# Minibinder designs against Immunity protein 74

The target is Immunity protein 74 from Pseudomonadota.

Target sequence: MARRGVGVEVEITEGAIRVRSAGRVLTIANAPPPPDVEEDIDFYVLLDEIAHWDAPDDDQEIEVAELQKILEAIERQVEKHGLNIVFE

Starting binder sequence: SRLMRELMSLIAQKAASEARLASLERQLGAVGNRDMAERRRLIIEVRKTTTEIKVLELYMGLTIAKKIEEARRNQ

Every structure and binding outcome described here is a computed prediction, not a measurement.

## Helix 2 and the target surface from Glu61 to Glu88

The first design carries Y59H. In the starting binder, which is the initial working design, Tyr59 on helix 2 lies against target Glu61, Val64 and Leu67 and hydrogen bonds to the backbone of target Ile62. In the prediction, the mutation seems to hurt binding badly, and it is dropped. The variant cannot be placed reliably, so its contacts are unknown. Histidine is smaller and more polar than tyrosine, and probably cannot cover the nonpolar patch while also reaching the backbone.

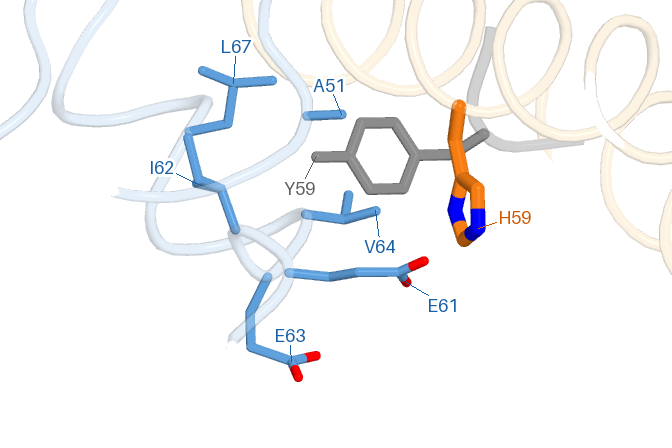
Y59H near target Glu61, Ile62, Val64 and Leu67, with the old side chain in gray, the new one in orange and target residues in blue. In every panel, a dashed line is a polar contact in that particular model; only those that persist from model to model count as bonds in the text.

K66N replaces a lysine farther along helix 2 that forms a salt bridge with target Glu61. This variant is predicted to engage the target less strongly than the working design, so the lysine stays. No dependable binding geometry emerges, but a short, neutral asparagine would be expected to give up the attraction to the glutamate.

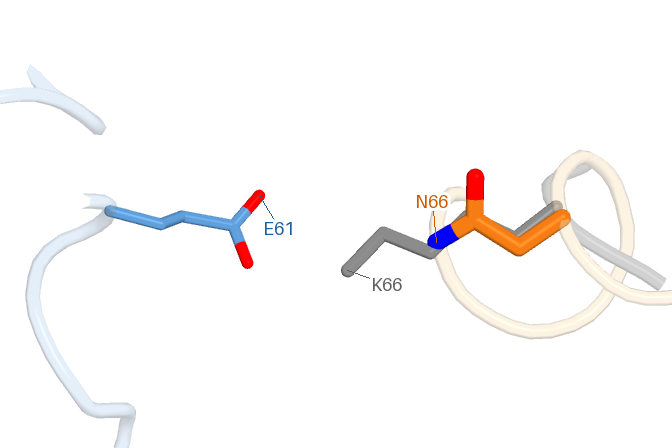
K66N on the binder, shown with target Glu61.

The next design combines K54L and V55L. Binder Lys54 hydrogen bonds to the backbone of target Phe87 and pairs with target Glu88, while binder Val55 rests on target Leu47 and Gln68. Predicted affinity comes out far behind that of the working design, and neither mutation is kept. The binding mode is uncertain. Leucine cannot make the lysine's polar bonds and may be too bulky for the valine's space, but the two effects cannot be separated.

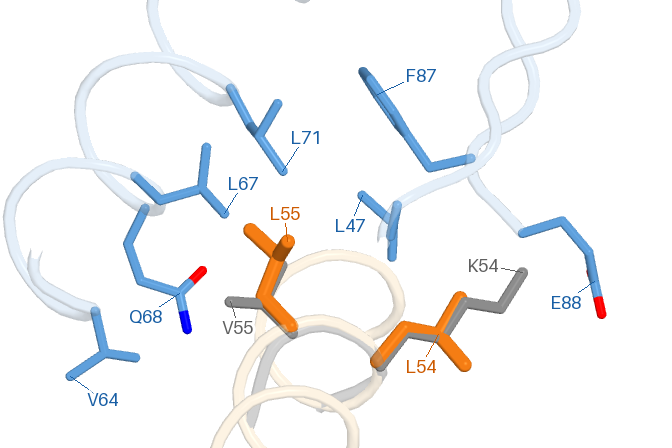
K54L and V55L laid onto the earlier design's pose, near target Leu47, Gln68, Phe87 and Glu88.

T51G removes the side chain of binder Thr51, which sits against target Leu71 and Phe87 and hydrogen bonds to target Glu75. The mutation seems to do great harm to modelled binding, so threonine is retained. The model offers no trustworthy placement. Glycine probably leaves a gap over the nonpolar residues, and its flexibility may also weaken the helix.

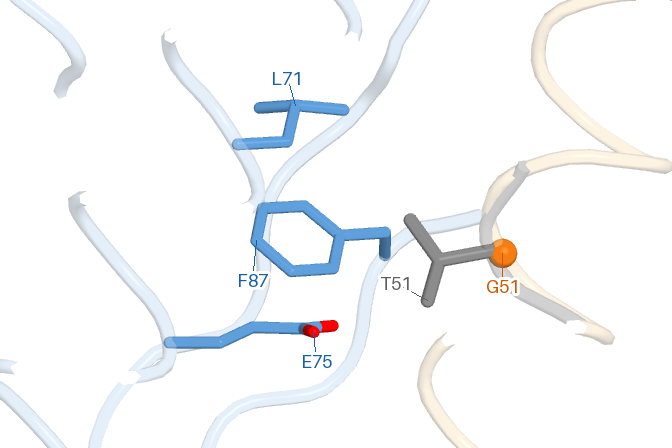
T51G overlaid on the earlier design's pose, with target Leu71, Glu75 and Phe87.

K48D and K66Y change widely separated points on helix 2. Binder Lys48 only grazes target Glu75, whereas binder Lys66 has its salt bridge to target Glu61. The variant is predicted to engage the target less strongly than the working design and is set aside. Its position on the target is unresolved. Both mutations remove positive charge near acidic target residues, and aspartate adds a negative one, so either could contribute.

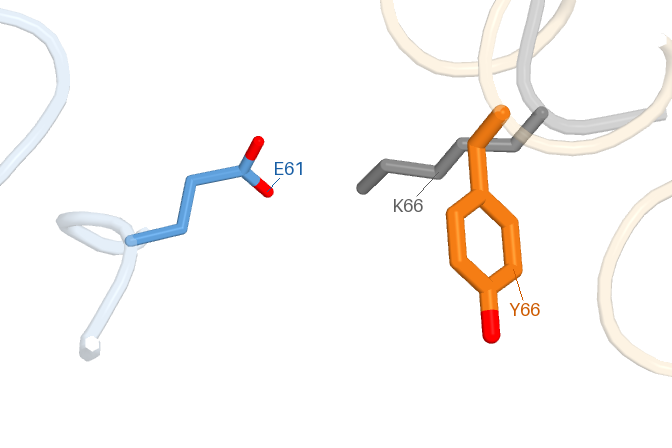
K66Y superimposed on the earlier design's pose, with target Glu61.

Another design pairs E52S with K54Y. Binder Glu52 meets target Gln68 through a backbone hydrogen bond, and binder Lys54 holds target Phe87 and Glu88. Set against the working design, computed affinity falls far behind, and the pair is discarded. No reliable complex is available to inspect. Losing the lysine's bonds is a plausible cause, although this design alone cannot rule out the serine.

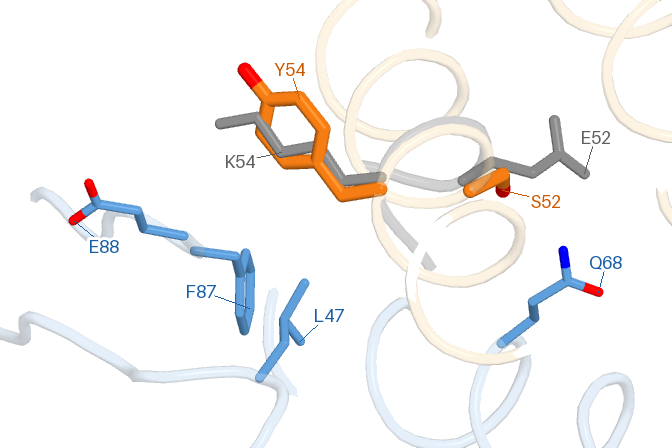
E52S and K54Y, shown with target Leu47, Gln68, Phe87 and Glu88.

## Polar contacts with target Gln68, Glu61 and Glu88

E52N changes only binder Glu52, the residue with the backbone hydrogen bond to target Gln68. The mutation seems to help predicted binding and becomes part of the working design. Binder Asn52 both hydrogen bonds to target Gln68 and nestles against it, and binder Lys48 now leans on target Glu75. A shorter polar side chain appears to fit more closely beside the glutamine.

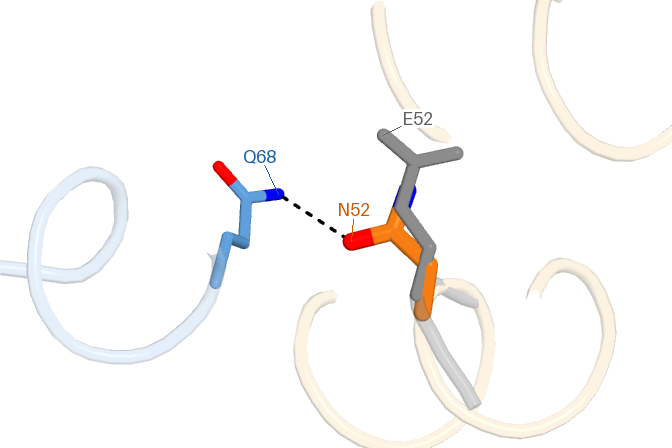
E52N on the binder, shown with target Gln68.

K66Y is now made alone, replacing the lysine paired with target Glu61. The variant is expected to engage the target less strongly than the working design, which keeps its lysine. Binder Tyr66 still reaches target Glu61, but with a hydrogen bond in place of the salt bridge. Since asparagine also fares worse here, positive charge is probably what the position needs.

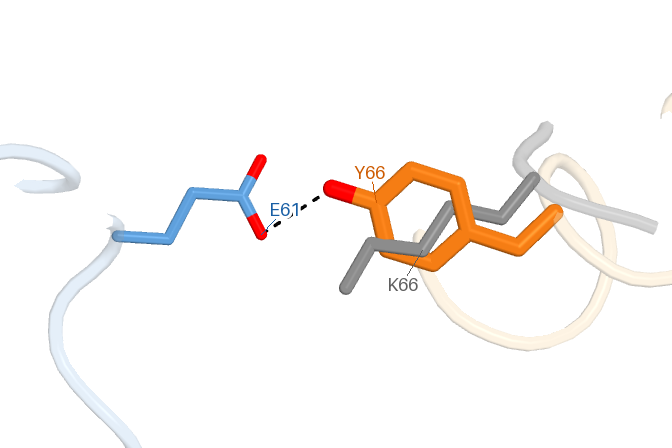
K66Y on the binder, shown with target Glu61.

K54Y, also made alone, replaces the lysine that bonds to the target's Phe87 backbone and Glu88 side chain. Its predicted affinity trails the working design by a wide margin, and it is not carried forward. The variant has no well-defined placement. Tyrosine here is enough to cause a large loss without E52S, probably because a rigid, neutral ring cannot stand in for a flexible chain with a charged tip.

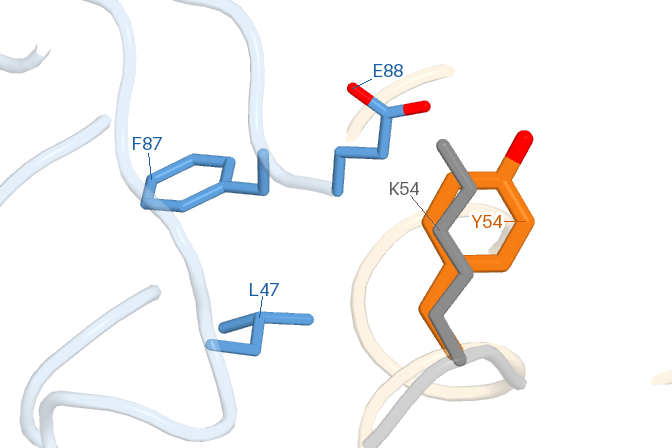
K54Y, shown with target Leu47, Phe87 and Glu88.

N52D turns binder Asn52, which touches and hydrogen bonds to target Gln68, into an acid of nearly the same shape. In the model this seems to help binding, and the working design takes it on. Binder Asp52 stays against target Gln68, now with a backbone hydrogen bond. Binder Arg47 gains contact with target Glu75 and a hydrogen bond to the backbone of target Ile85, while binder Lys48 moves from target Glu75 to Glu72. Binder Leu10 and Ile44 lose touch with target Val64 and Glu79, respectively.

Asparagine and aspartate both outrank glutamate, which suggests that its drawback is length more than charge. The local contacts do not explain aspartate's further advantage, which may come from the shifts elsewhere.

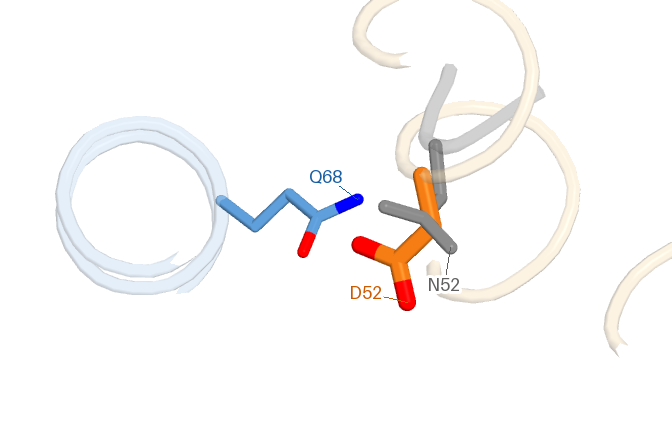
N52D on the binder, shown with target Gln68.

## The patches around target Asp48 and Glu72

L56Y and L58I come together in the next design. Binder Leu56 makes only glancing contact with target Val64 and Gln68, and binder Leu58 lies on target Leu47 and Asp48. The variant is modelled as engaging the target less strongly than the working design, so both leucines stay.

Binder Tyr56 presses on target Val64 and Gln68 and hydrogen bonds to the latter, while binder Ile58 keeps the leucine's partners. However, binder Thr51 loses its contact with target Leu71 and its hydrogen bond to target Glu75, and the bond from binder Asp52 to target Gln68 no longer involves the backbone. One or both mutations may nudge the helix out of its seat, outweighing the added contacts.

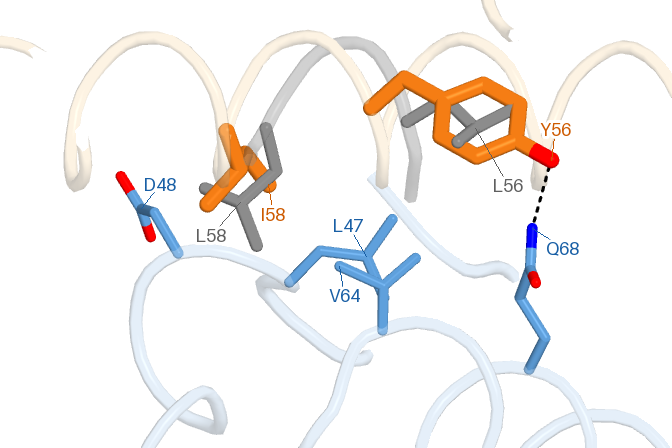
L56Y and L58I, shown with target Leu47, Asp48, Val64 and Gln68.

L62R replaces a helix 2 leucine that just brushes target Ala51 and Glu61. Predicted affinity comes out far ahead, and this variant becomes the working design. Binder Arg62 hydrogen bonds to the backbone of target Asp48 and Ile50 and rests against target Ala51. Binder Leu10 regains target Val64 and binder Tyr59 adds target Glu63, although binder Thr51 loses its hydrogen bond to target Glu75. Arginine probably suits this spot because it is long enough to offer hydrogen bond donors to backbone carbonyls where a target helix gives way to a loop.

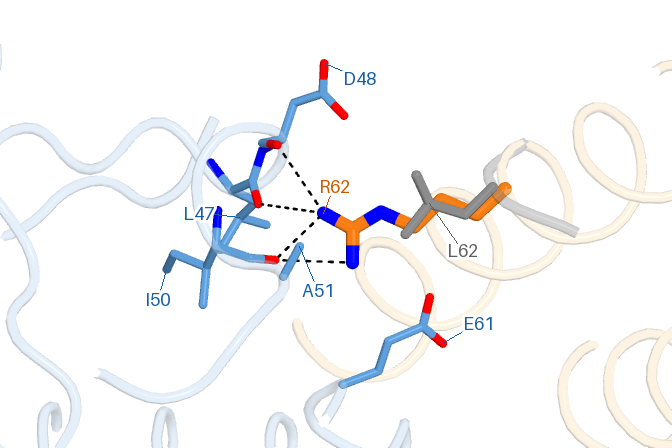
L62R, shown with target Leu47, Asp48, Ile50, Ala51 and Glu61.

The following design carries K48H and L58V. Binder Lys48 lies against target Glu72, and binder Leu58 against target Leu47 and Asp48. Together the mutations seem to help computed binding, and both enter the working design.

Binder His48 touches target Glu72 and Glu75 and hydrogen bonds to the latter, while binder Val58 contacts only target Leu47. Binder Thr51 now touches target Glu75 and recovers its hydrogen bond there, and binder Arg62 gains a salt bridge to target Asp48. The smaller valine may make room for that bridge, but neither mutation can be credited alone.

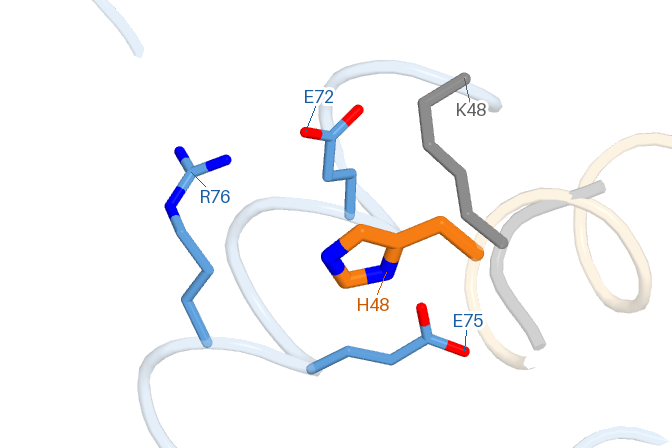
K48H, shown with target Glu72, Glu75 and Arg76.

H48R and R62H swap the residue types at two binder positions. Binder His48 contacts target Glu72 and Glu75. Binder Arg62 bonds to the backbone of target Leu47, Asp48 and Ile50, pairs with that aspartate's charge and touches target Ala51. The variant is predicted to engage the target far less strongly than the working design and is rejected.

Binder Arg48 forms a salt bridge with target Glu72 but sits near the like charge of target Arg76. Binder His62 manages only a hydrogen bond to target Asp48. The lost backbone bonds and the possible repulsion could both play a part.

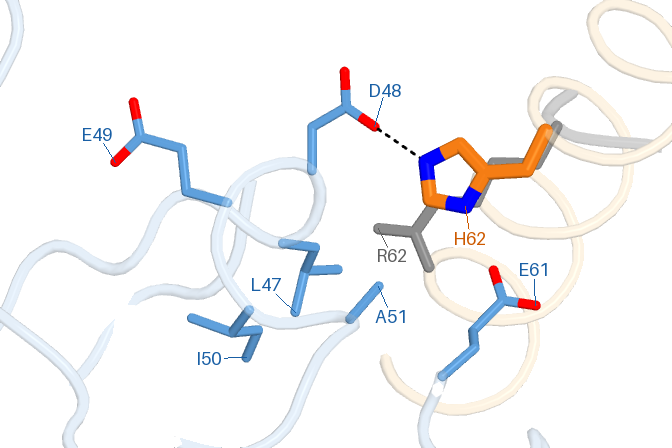
R62H, shown with the target stretch from Leu47 to Ala51 and with target Glu61.

## The edge near target Glu79 and Ile85

R47Q replaces binder Arg47 on helix 2, which lies along target Glu75, forms a salt bridge with it and hydrogen bonds to the backbone of target Ile85. Modelled affinity ends up far behind the working design, so arginine stays. The prediction does not settle on a binding mode. Glutamine lacks the charge and is probably too short to link the target's helix and strand in the same way.

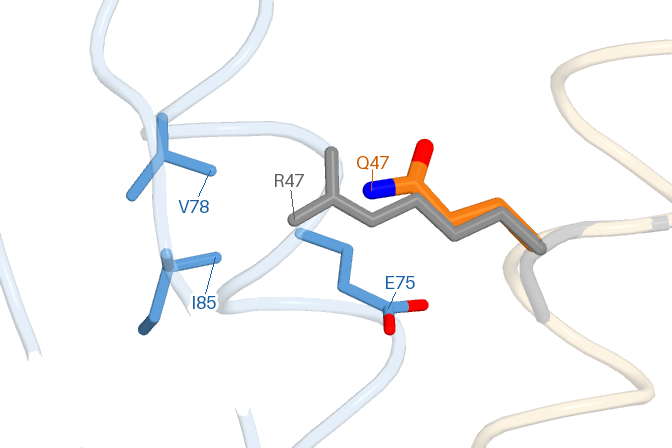
R47Q laid onto the earlier design's pose, with target Glu75, Val78 and Ile85.

R40N and R47Y replace that same arginine together with binder Arg40, which forms a salt bridge with target Glu79. The pair seems to hurt predicted binding severely and is not kept. The binder sits differently, with its Asn40 touching target Leu47 and hydrogen bonding to target Asp48, and its Tyr47 against target Glu75 and Phe87. The arginines may help set the helix's orientation, though the share due to R40N is not isolated.

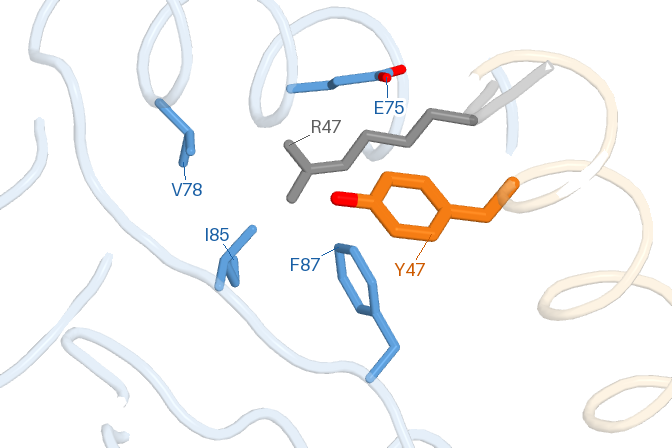
R47Y, shown with target Glu75, Val78, Ile85 and Phe87.

## The interface as a whole

The best design of the series differs from the start by K48H, E52D, L58V and L62R. It is predicted to bind far better than the starting binder, and its interface is modelled with confidence.

Final binder sequence: SRLMRELMSLIAQKAASEARLASLERQLGAVGNRDMAERRRLIIEVRHTTTDIKVLEVYMGRTIAKKIEEARRNQ

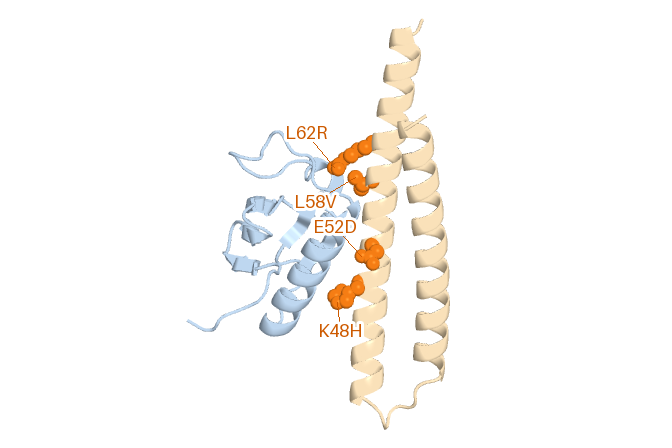
The whole final complex, with the target in pale blue, the binder in pale orange and side chains that differ from the start as orange spheres.

The predictions favor a binder helix that covers the target's nonpolar patch and surrounds it with long, positive side chains. In the middle, binder Thr51 sits on target Leu71 and Phe87, binder Val55 on target Leu67 and Gln68, and binder Tyr59 on target Val64 and Leu67, with a bond to the target's Ile62 backbone. Binder position 52 does best with a short polar residue against target Gln68, with aspartate ahead of asparagine. Binder His48 and Val58 are favored as a pair.

Several of the preferred positive residues also bond to the target's backbone: binder Arg47 at target Ile85, binder Lys54 at target Phe87, and binder Arg62 at target Leu47, Asp48 and Ile50. Salt bridges join binder Arg40, Arg47, Arg62 and Lys66 to target Glu79, Glu75, Asp48 and Glu61, respectively.

The predictions disfavor the neutral residues tried at binder positions 47, 54, 62 and 66, along with glycine at 51 and histidine at 59. Extra bulk at binder positions 55 and 56, and aspartate or arginine at 48, also call for caution, although these appear only alongside other mutations.